The target was a bacterial plasmid stabilization system protein: MHNIFYTPQAQKDLADIRDFIEKNDPEIAIKVIETIFFYINNLSLFPHIGKQSNSQLWCREIIEPTFRYRIIYEYDGTHVRVVAIFKYKNM

The starting antibody Fv, with its heavy chain (HC) and light chain (LC) each numbered sequentially: VH: QVQLVQSGPEVKKPGASVKVSCKASGYTFNDHIISWVRQAPGQGLEWLGWIRPVYDKPNYAQKFQGRVTMTTDTSTSTASMELRSLRSDDTAVYYCARQRLIVLDISPLSYTKALDPWGQGTLVTVSS VL: DIQMTQSPVSLSASVGDRVTITCRASQSIGKNLNWYQQKPGRAPKLLIYYASRLHTGGPSRFSGRGSETEFSLTISSLQPEDFATYYCQQLTETTSTFGQGTKLEIK

Structure prediction before any mutation:
Amino acid sequence: MHNIFYTPQAQKDLADIRDFIEKNDPEIAIKVIETIFFYINNLSLFPHIGKQSNSQLWCREIIEPTFRYRIIYEYDGTHVRVVAIFKYKNM
Amino acid sequence: QVQLVQSGPEVKKPGASVKVSCKASGYTFNDHIISWVRQAPGQGLEWLGWIRPVYDKPNYAQKFQGRVTMTTDTSTSTASMELRSLRSDDTAVYYCARQRLIVLDISPLSYTKALDPWGQGTLVTVSS
Amino acid sequence: DIQMTQSPVSLSASVGDRVTITCRASQSIGKNLNWYQQKPGRAPKLLIYYASRLHTGGPSRFSGRGSETEFSLTISSLQPEDFATYYCQQLTETTSTFGQGTKLEIK
């Protein structure tokens, strides 16, 4: 299994996502964050499943499919490093 | 409202196979692990393994490796567990349970895991 | 594998008693320990997660403590509906282990 690290930007993205949603629906905010983490934690077993990012060669991308968040991460063969998390287009 | 509803009781002879199904409702099936746990009469809880619906590869307890197969059907939100080469000591109630990832804090980021909810259980009786 | 050992295996107590059940892990698990309650003929239900967090809807008379290898579940004033079997559980990314259970009976 691979350890998963979060950049300061990724941590801020998670906090911003939670804070934005919980203003209107705290229960949905919890569900969204837990779902994002579920898909990020899959990378501990399958770090290579992300597609190459359009903007950077070593960055990979997975999509959280329920709430449609994009998760950008780097994988160096040993560690997974989550770089950014944001809503997929048209949000 | 989150529910796991299991198939009905089974009576089997030694050497046969049994398949127990578990239908989920009230949540997004693909977003959570399903664990399987059994309990022989008067005994404690014994974990059999788990499966992620978005992957083809379950993780089995070593004791059951080679005898158990776990699958999911995402179109029907159903998890299934098949136990082969049954023996009388496989007589038990078999439970499915949703394995939930619970976020404790975002800064610093931490989480834990727990089984919630459980299905109602399926009695499998193995007798000659 | 991480072994989980509960103590006592069974316990008799009266309504109103304060009851403590313990669980020991064979190696450190941090606070990643859950407690389940199971009444006869019923599925287990989650009671405590992360050693000390009461699950939604659980009665406030239940509390959990501990970290690393030593954990306890306390019922501050036993009620008739609390007579059940209690299981501790550790849950890793790849395995899960339950304690053997503690049966709580009416004295």

All structures and binding effects here were predicted by a model, and none was measured.

## Trial 1: HC R100->E

With HC R100->E in CDR-H3, predicted affinity decreased sharply from the starting baseline. The arginine had formed a salt bridge with target E34, whereas the glutamate variant could not be placed reliably. Reversing the charge probably turned attraction into repulsion.

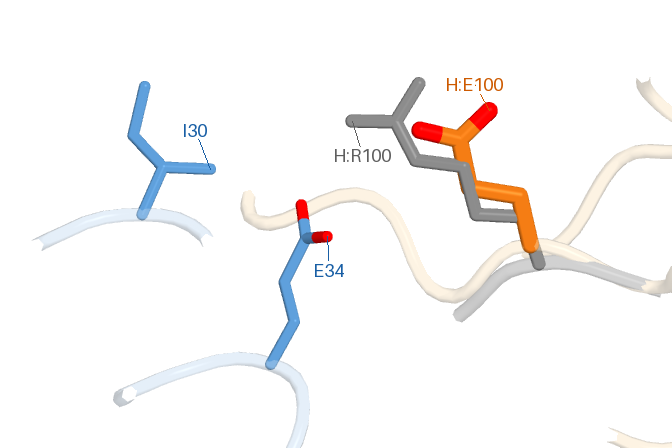
HC R100->E laid onto the earlier pose, with the old side chain gray, the new one orange, and target I30 and E34 blue. Throughout, dashed lines are the polar contacts of just the one model drawn; only those that persist from model to model count as bonds in the text.

## Trial 2: HC K57->Y

HC K57->Y in CDR-H2 ranked about level with the baseline and was not kept. The lysine had no stable target partner, while tyrosine rested against target L45 and F46. A plausible hydrophobic contact was not enough in this setting.

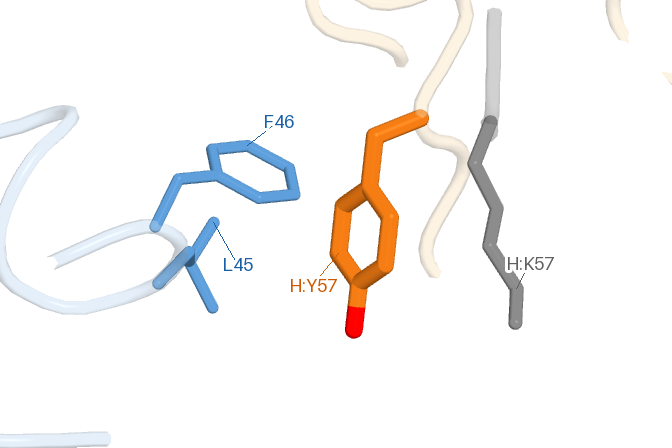
HC K57->Y beside target L45 and F46.

## Trial 3: HC R100->L

HC R100->L was computed to be strongly unfavorable. Leucine could not reproduce the salt bridge to target E34, and the binding pose became uncertain. Because a neutral replacement also fared badly, the arginine itself seemed valuable, beyond simply avoiding repulsion.

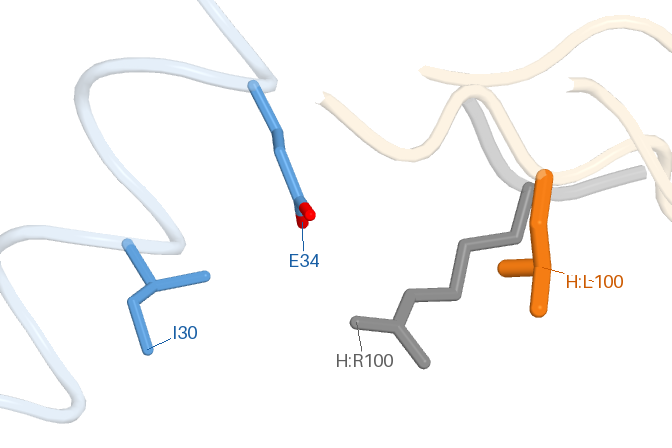
HC R100->L with target I30 and E34.

## Trial 4: HC I102->H

The modelled interface deteriorated with HC I102->H in CDR-H3. Isoleucine had only grazed target E34, and the variant had no dependable pose, so contacts explained little. The branched side chain may have helped shape the loop.

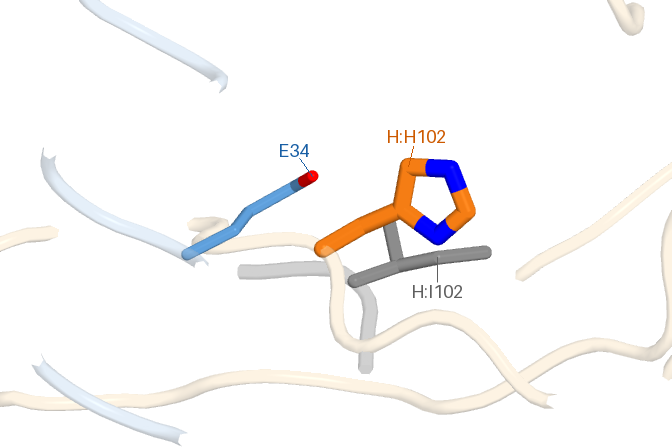
HC I102->H with target E34.

## Trial 5: HC R52->A

HC R52->A in CDR-H2 ranked higher and became the baseline. Arginine had packed against target N42 and hydrogen-bonded to it; alanine made no lasting contact. Elsewhere, HC V103 gained a backbone hydrogen bond to target E34. Fitting a long, charged side chain here may have cost more than its contacts repaid.

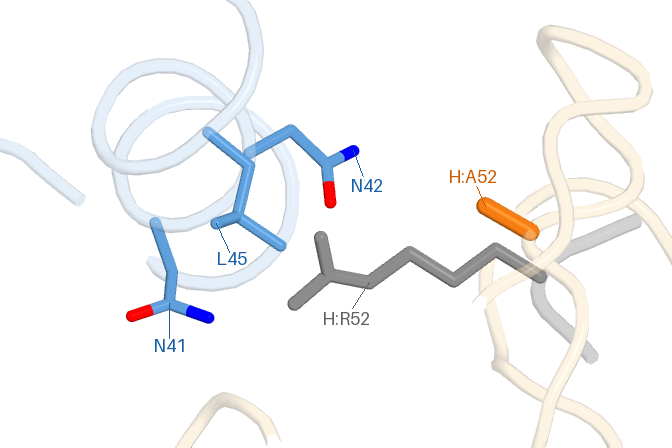
HC R52->A with target N41, N42 and L45.

## Trial 6: HC I33->R

Predicted affinity decreased greatly with HC I33->R in CDR-H1. Isoleucine had lain against target F38, but the arginine variant's placement was unreliable. A likely cause was forcing extra length and charge onto a nonpolar surface.

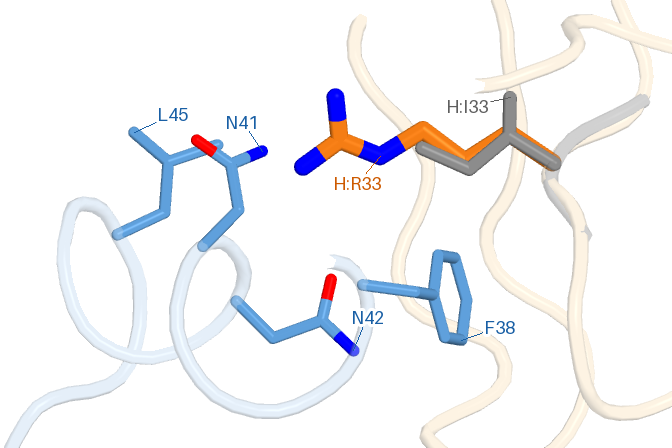
HC I33->R laid onto the earlier pose, with target F38, N41, N42 and L45.

## Trial 7: HC K57->Y

On the baseline carrying HC A52, HC K57->Y improved the modelled interface and was carried forward. Both lysine and tyrosine now contacted target F46, and the swap brought HC D31 back against target T35. An aromatic ring plausibly suited F46 better than a charged chain did. Since this swap had been neutral in trial 2, its value apparently depended on HC position 52, although the contacts did not show why.

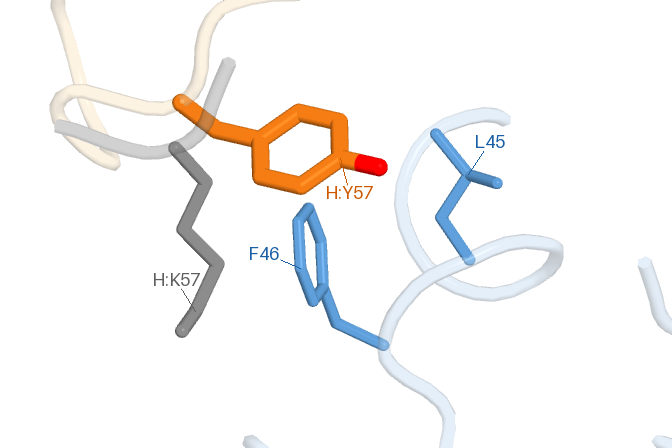
HC K57->Y near target L45 and F46.

## Trial 8: HC A52->L

HC A52->L was computed to be favorable and joined HC Y57 in the baseline. Unlike alanine, leucine reached target F38 and N42, and HC Y57 added packing against target L45. In exchange, HC I33 and V54 lost their packing against target F38, and LC E93 lost a hydrogen bond to target N41. Leucine probably filled the space vacated by arginine without restoring its charge.

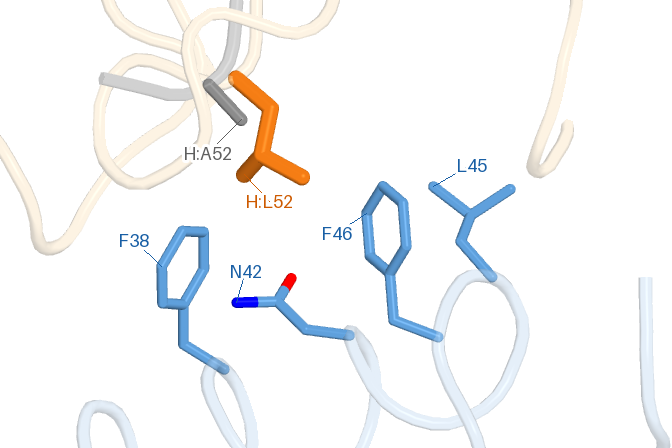
HC A52->L among target F38, N42, L45 and F46.

## Trial 9: HC V103->Y

Predicted affinity was essentially unchanged by HC V103->Y in CDR-H3, so valine stayed. Tyrosine preserved the packing against target I33, E34 and F37 and the backbone hydrogen bond to E34, adding a hydrogen bond to target R18. However, HC I106 lost contact with target I33, and HC Y111 shifted its packing from target N41 to F37. These gains and losses may have cancelled.

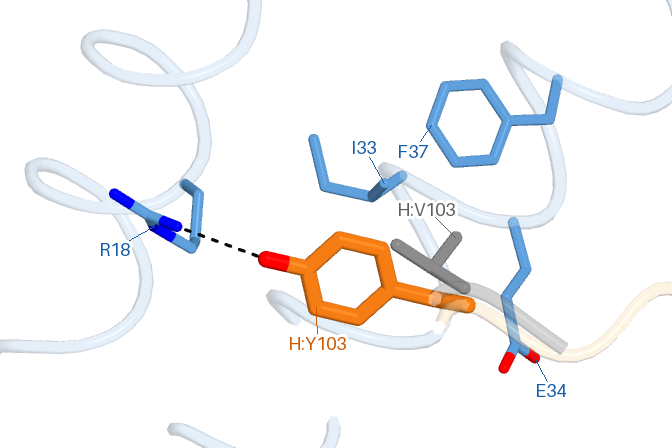
HC V103->Y with target R18, I33, E34 and F37.

## Trial 10: HC L52->I

HC L52->I left the ranking about the same, and leucine was retained. Where leucine had packed against target F38 and N42, isoleucine only brushed those residues, plus L45 and F46. The looser contact carried no clear penalty, suggesting that nonpolar bulk mattered more than exact shape.

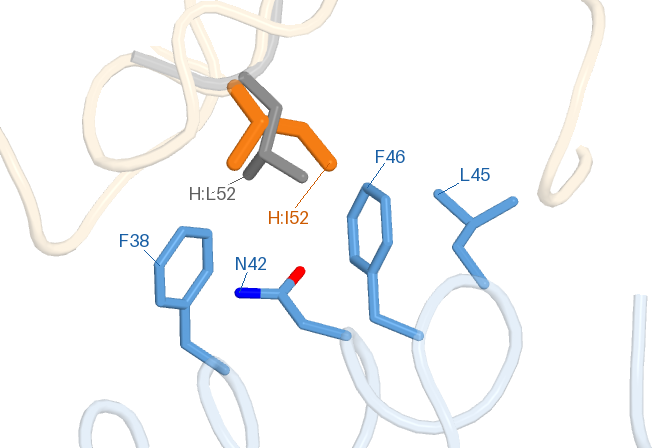
HC L52->I with target F38, N42, L45 and F46.

## Trial 11: HC Y55->D

With HC Y55->D in CDR-H2, the modelled interface deteriorated severely. Tyrosine had spanned target N42, F46 and I49, while aspartate held no consistent contact. HC V103 also lost its backbone hydrogen bond to target E34. A short, charged side chain was probably a poor match for this largely hydrophobic patch.

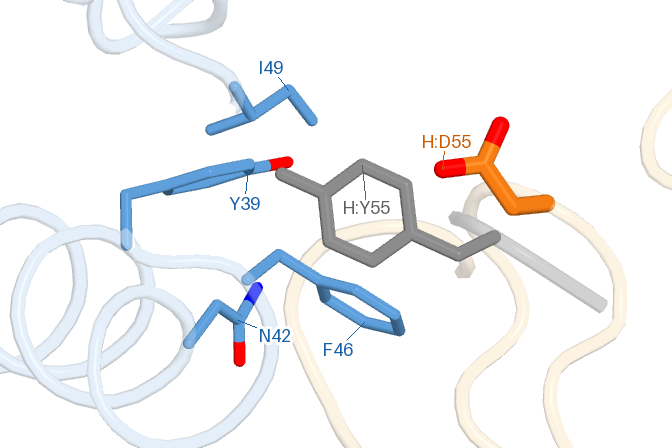
HC Y55->D with target Y39, N42, F46 and I49.

## Trial 12: HC Y55->L

HC Y55->L ranked far lower than the baseline. Leucine kept tyrosine's contact with target F46 but not those with N42 or I49, and HC Y57 came away from target L45. Hydrophobicity alone seemed insufficient without the reach and flat face of the ring.

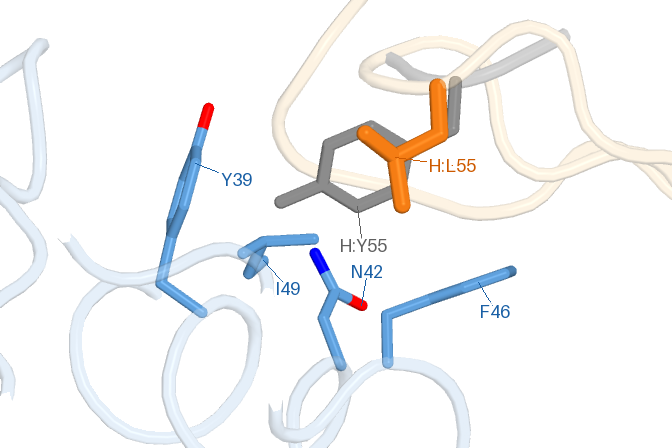
HC Y55->L with target Y39, N42, F46 and I49.

## Trial 13: HC I33->V

HC I33->V was computed to be roughly neutral and was not adopted. On this baseline, isoleucine only skimmed target F38, as did valine. Together with trial 6, this suggested that the position tolerated modest trimming far better than a long, charged replacement.

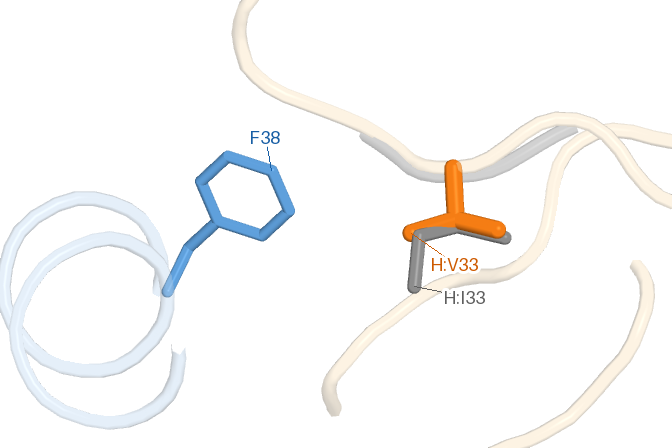
HC I33->V beside target F38.

## Trial 14: HC L52->M

Predicted affinity held about steady with HC L52->M, leaving the baseline unchanged. Methionine kept the packing against target N42 but not F38, which HC I33 took up instead. HC V54 lost contact with target Y39, and LC T94 with target M1. Again, similarly sized nonpolar side chains appeared interchangeable here.

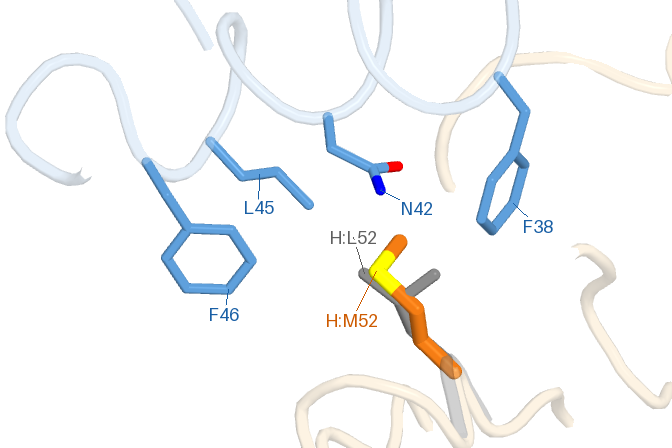
HC L52->M with target F38, N42, L45 and F46.

## Trial 15: HC Y55->I

HC Y55->I was computed to be highly unfavorable. The binder adopted a different pose: in place of tyrosine's contacts with target N42, F46 and I49, isoleucine met target L14 and A15 and formed a backbone hydrogen bond with R18. This relocation suggested that tyrosine had helped anchor the original arrangement.

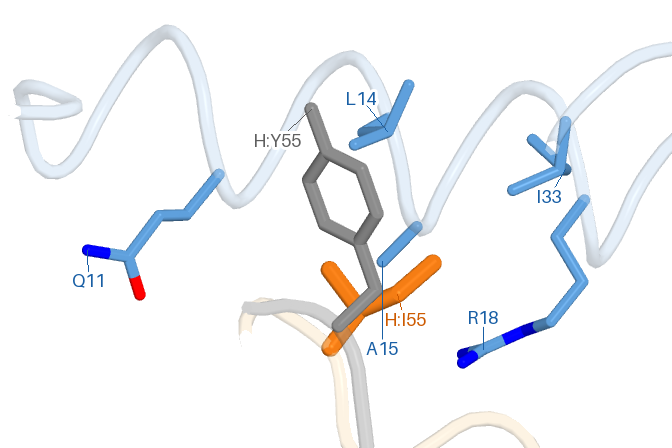
HC Y55->I with the old binder laid onto the new pose, showing target Q11, L14, A15, R18 and I33.

## The final design

The best design came from trial 8. It carried HC R52->L/K57->Y and ranked far higher than the start, with a confidently modelled interface.

Final sequence: VH: QVQLVQSGPEVKKPGASVKVSCKASGYTFNDHIISWVRQAPGQGLEWLGWILPVYDYPNYAQKFQGRVTMTTDTSTSTASMELRSLRSDDTAVYYCARQRLIVLDISPLSYTKALDPWGQGTLVTVSS VL: DIQMTQSPVSLSASVGDRVTITCRASQSIGKNLNWYQQKPGRAPKLLIYYASRLHTGGPSRFSGRGSETEFSLTISSLQPEDFATYYCQQLTETTSTFGQGTKLEIK

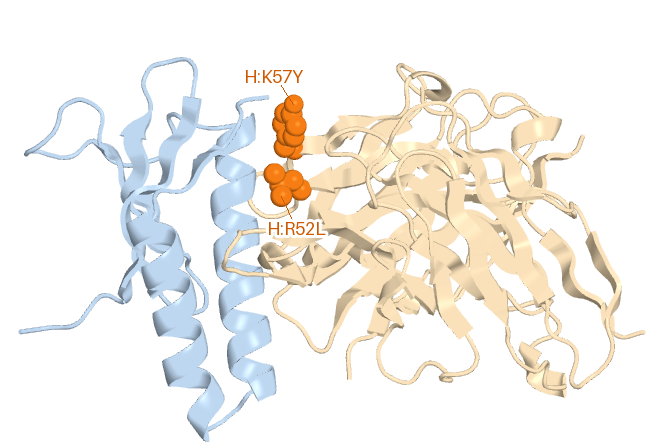
The whole final complex, with the target pale blue, the binder pale orange, and the HC R52->L/K57->Y side chains as orange spheres.

## What the predictions favored

The predictions favored arginine at HC 100 to pair with target E34, and tyrosine at HC 55 to cover target N42, F46 and I49. Nearby, they preferred a medium-sized nonpolar residue at HC 52 (leucine, isoleucine or methionine), facing target F38 and N42. Tyrosine at HC 57, against target L45 and F46, helped once HC R52 was gone.

Other modelled contacts were never tested by a swap. HC L101, I106 and L109 covered a largely hydrophobic surface including target Y6, L14, A15, I33 and F37. HC D31 hydrogen-bonded to target Y39 and T66, and HC Y111 to target N41, while the LC packed only against target M1.

The predictions argued against acidic or aliphatic replacements at HC 55 and 100, arginine at HC 33 or 52, and histidine at HC 102. Overall, they favored keeping the charge pair and meeting the target's hydrophobic patches with nonpolar or aromatic side chains of suitable size.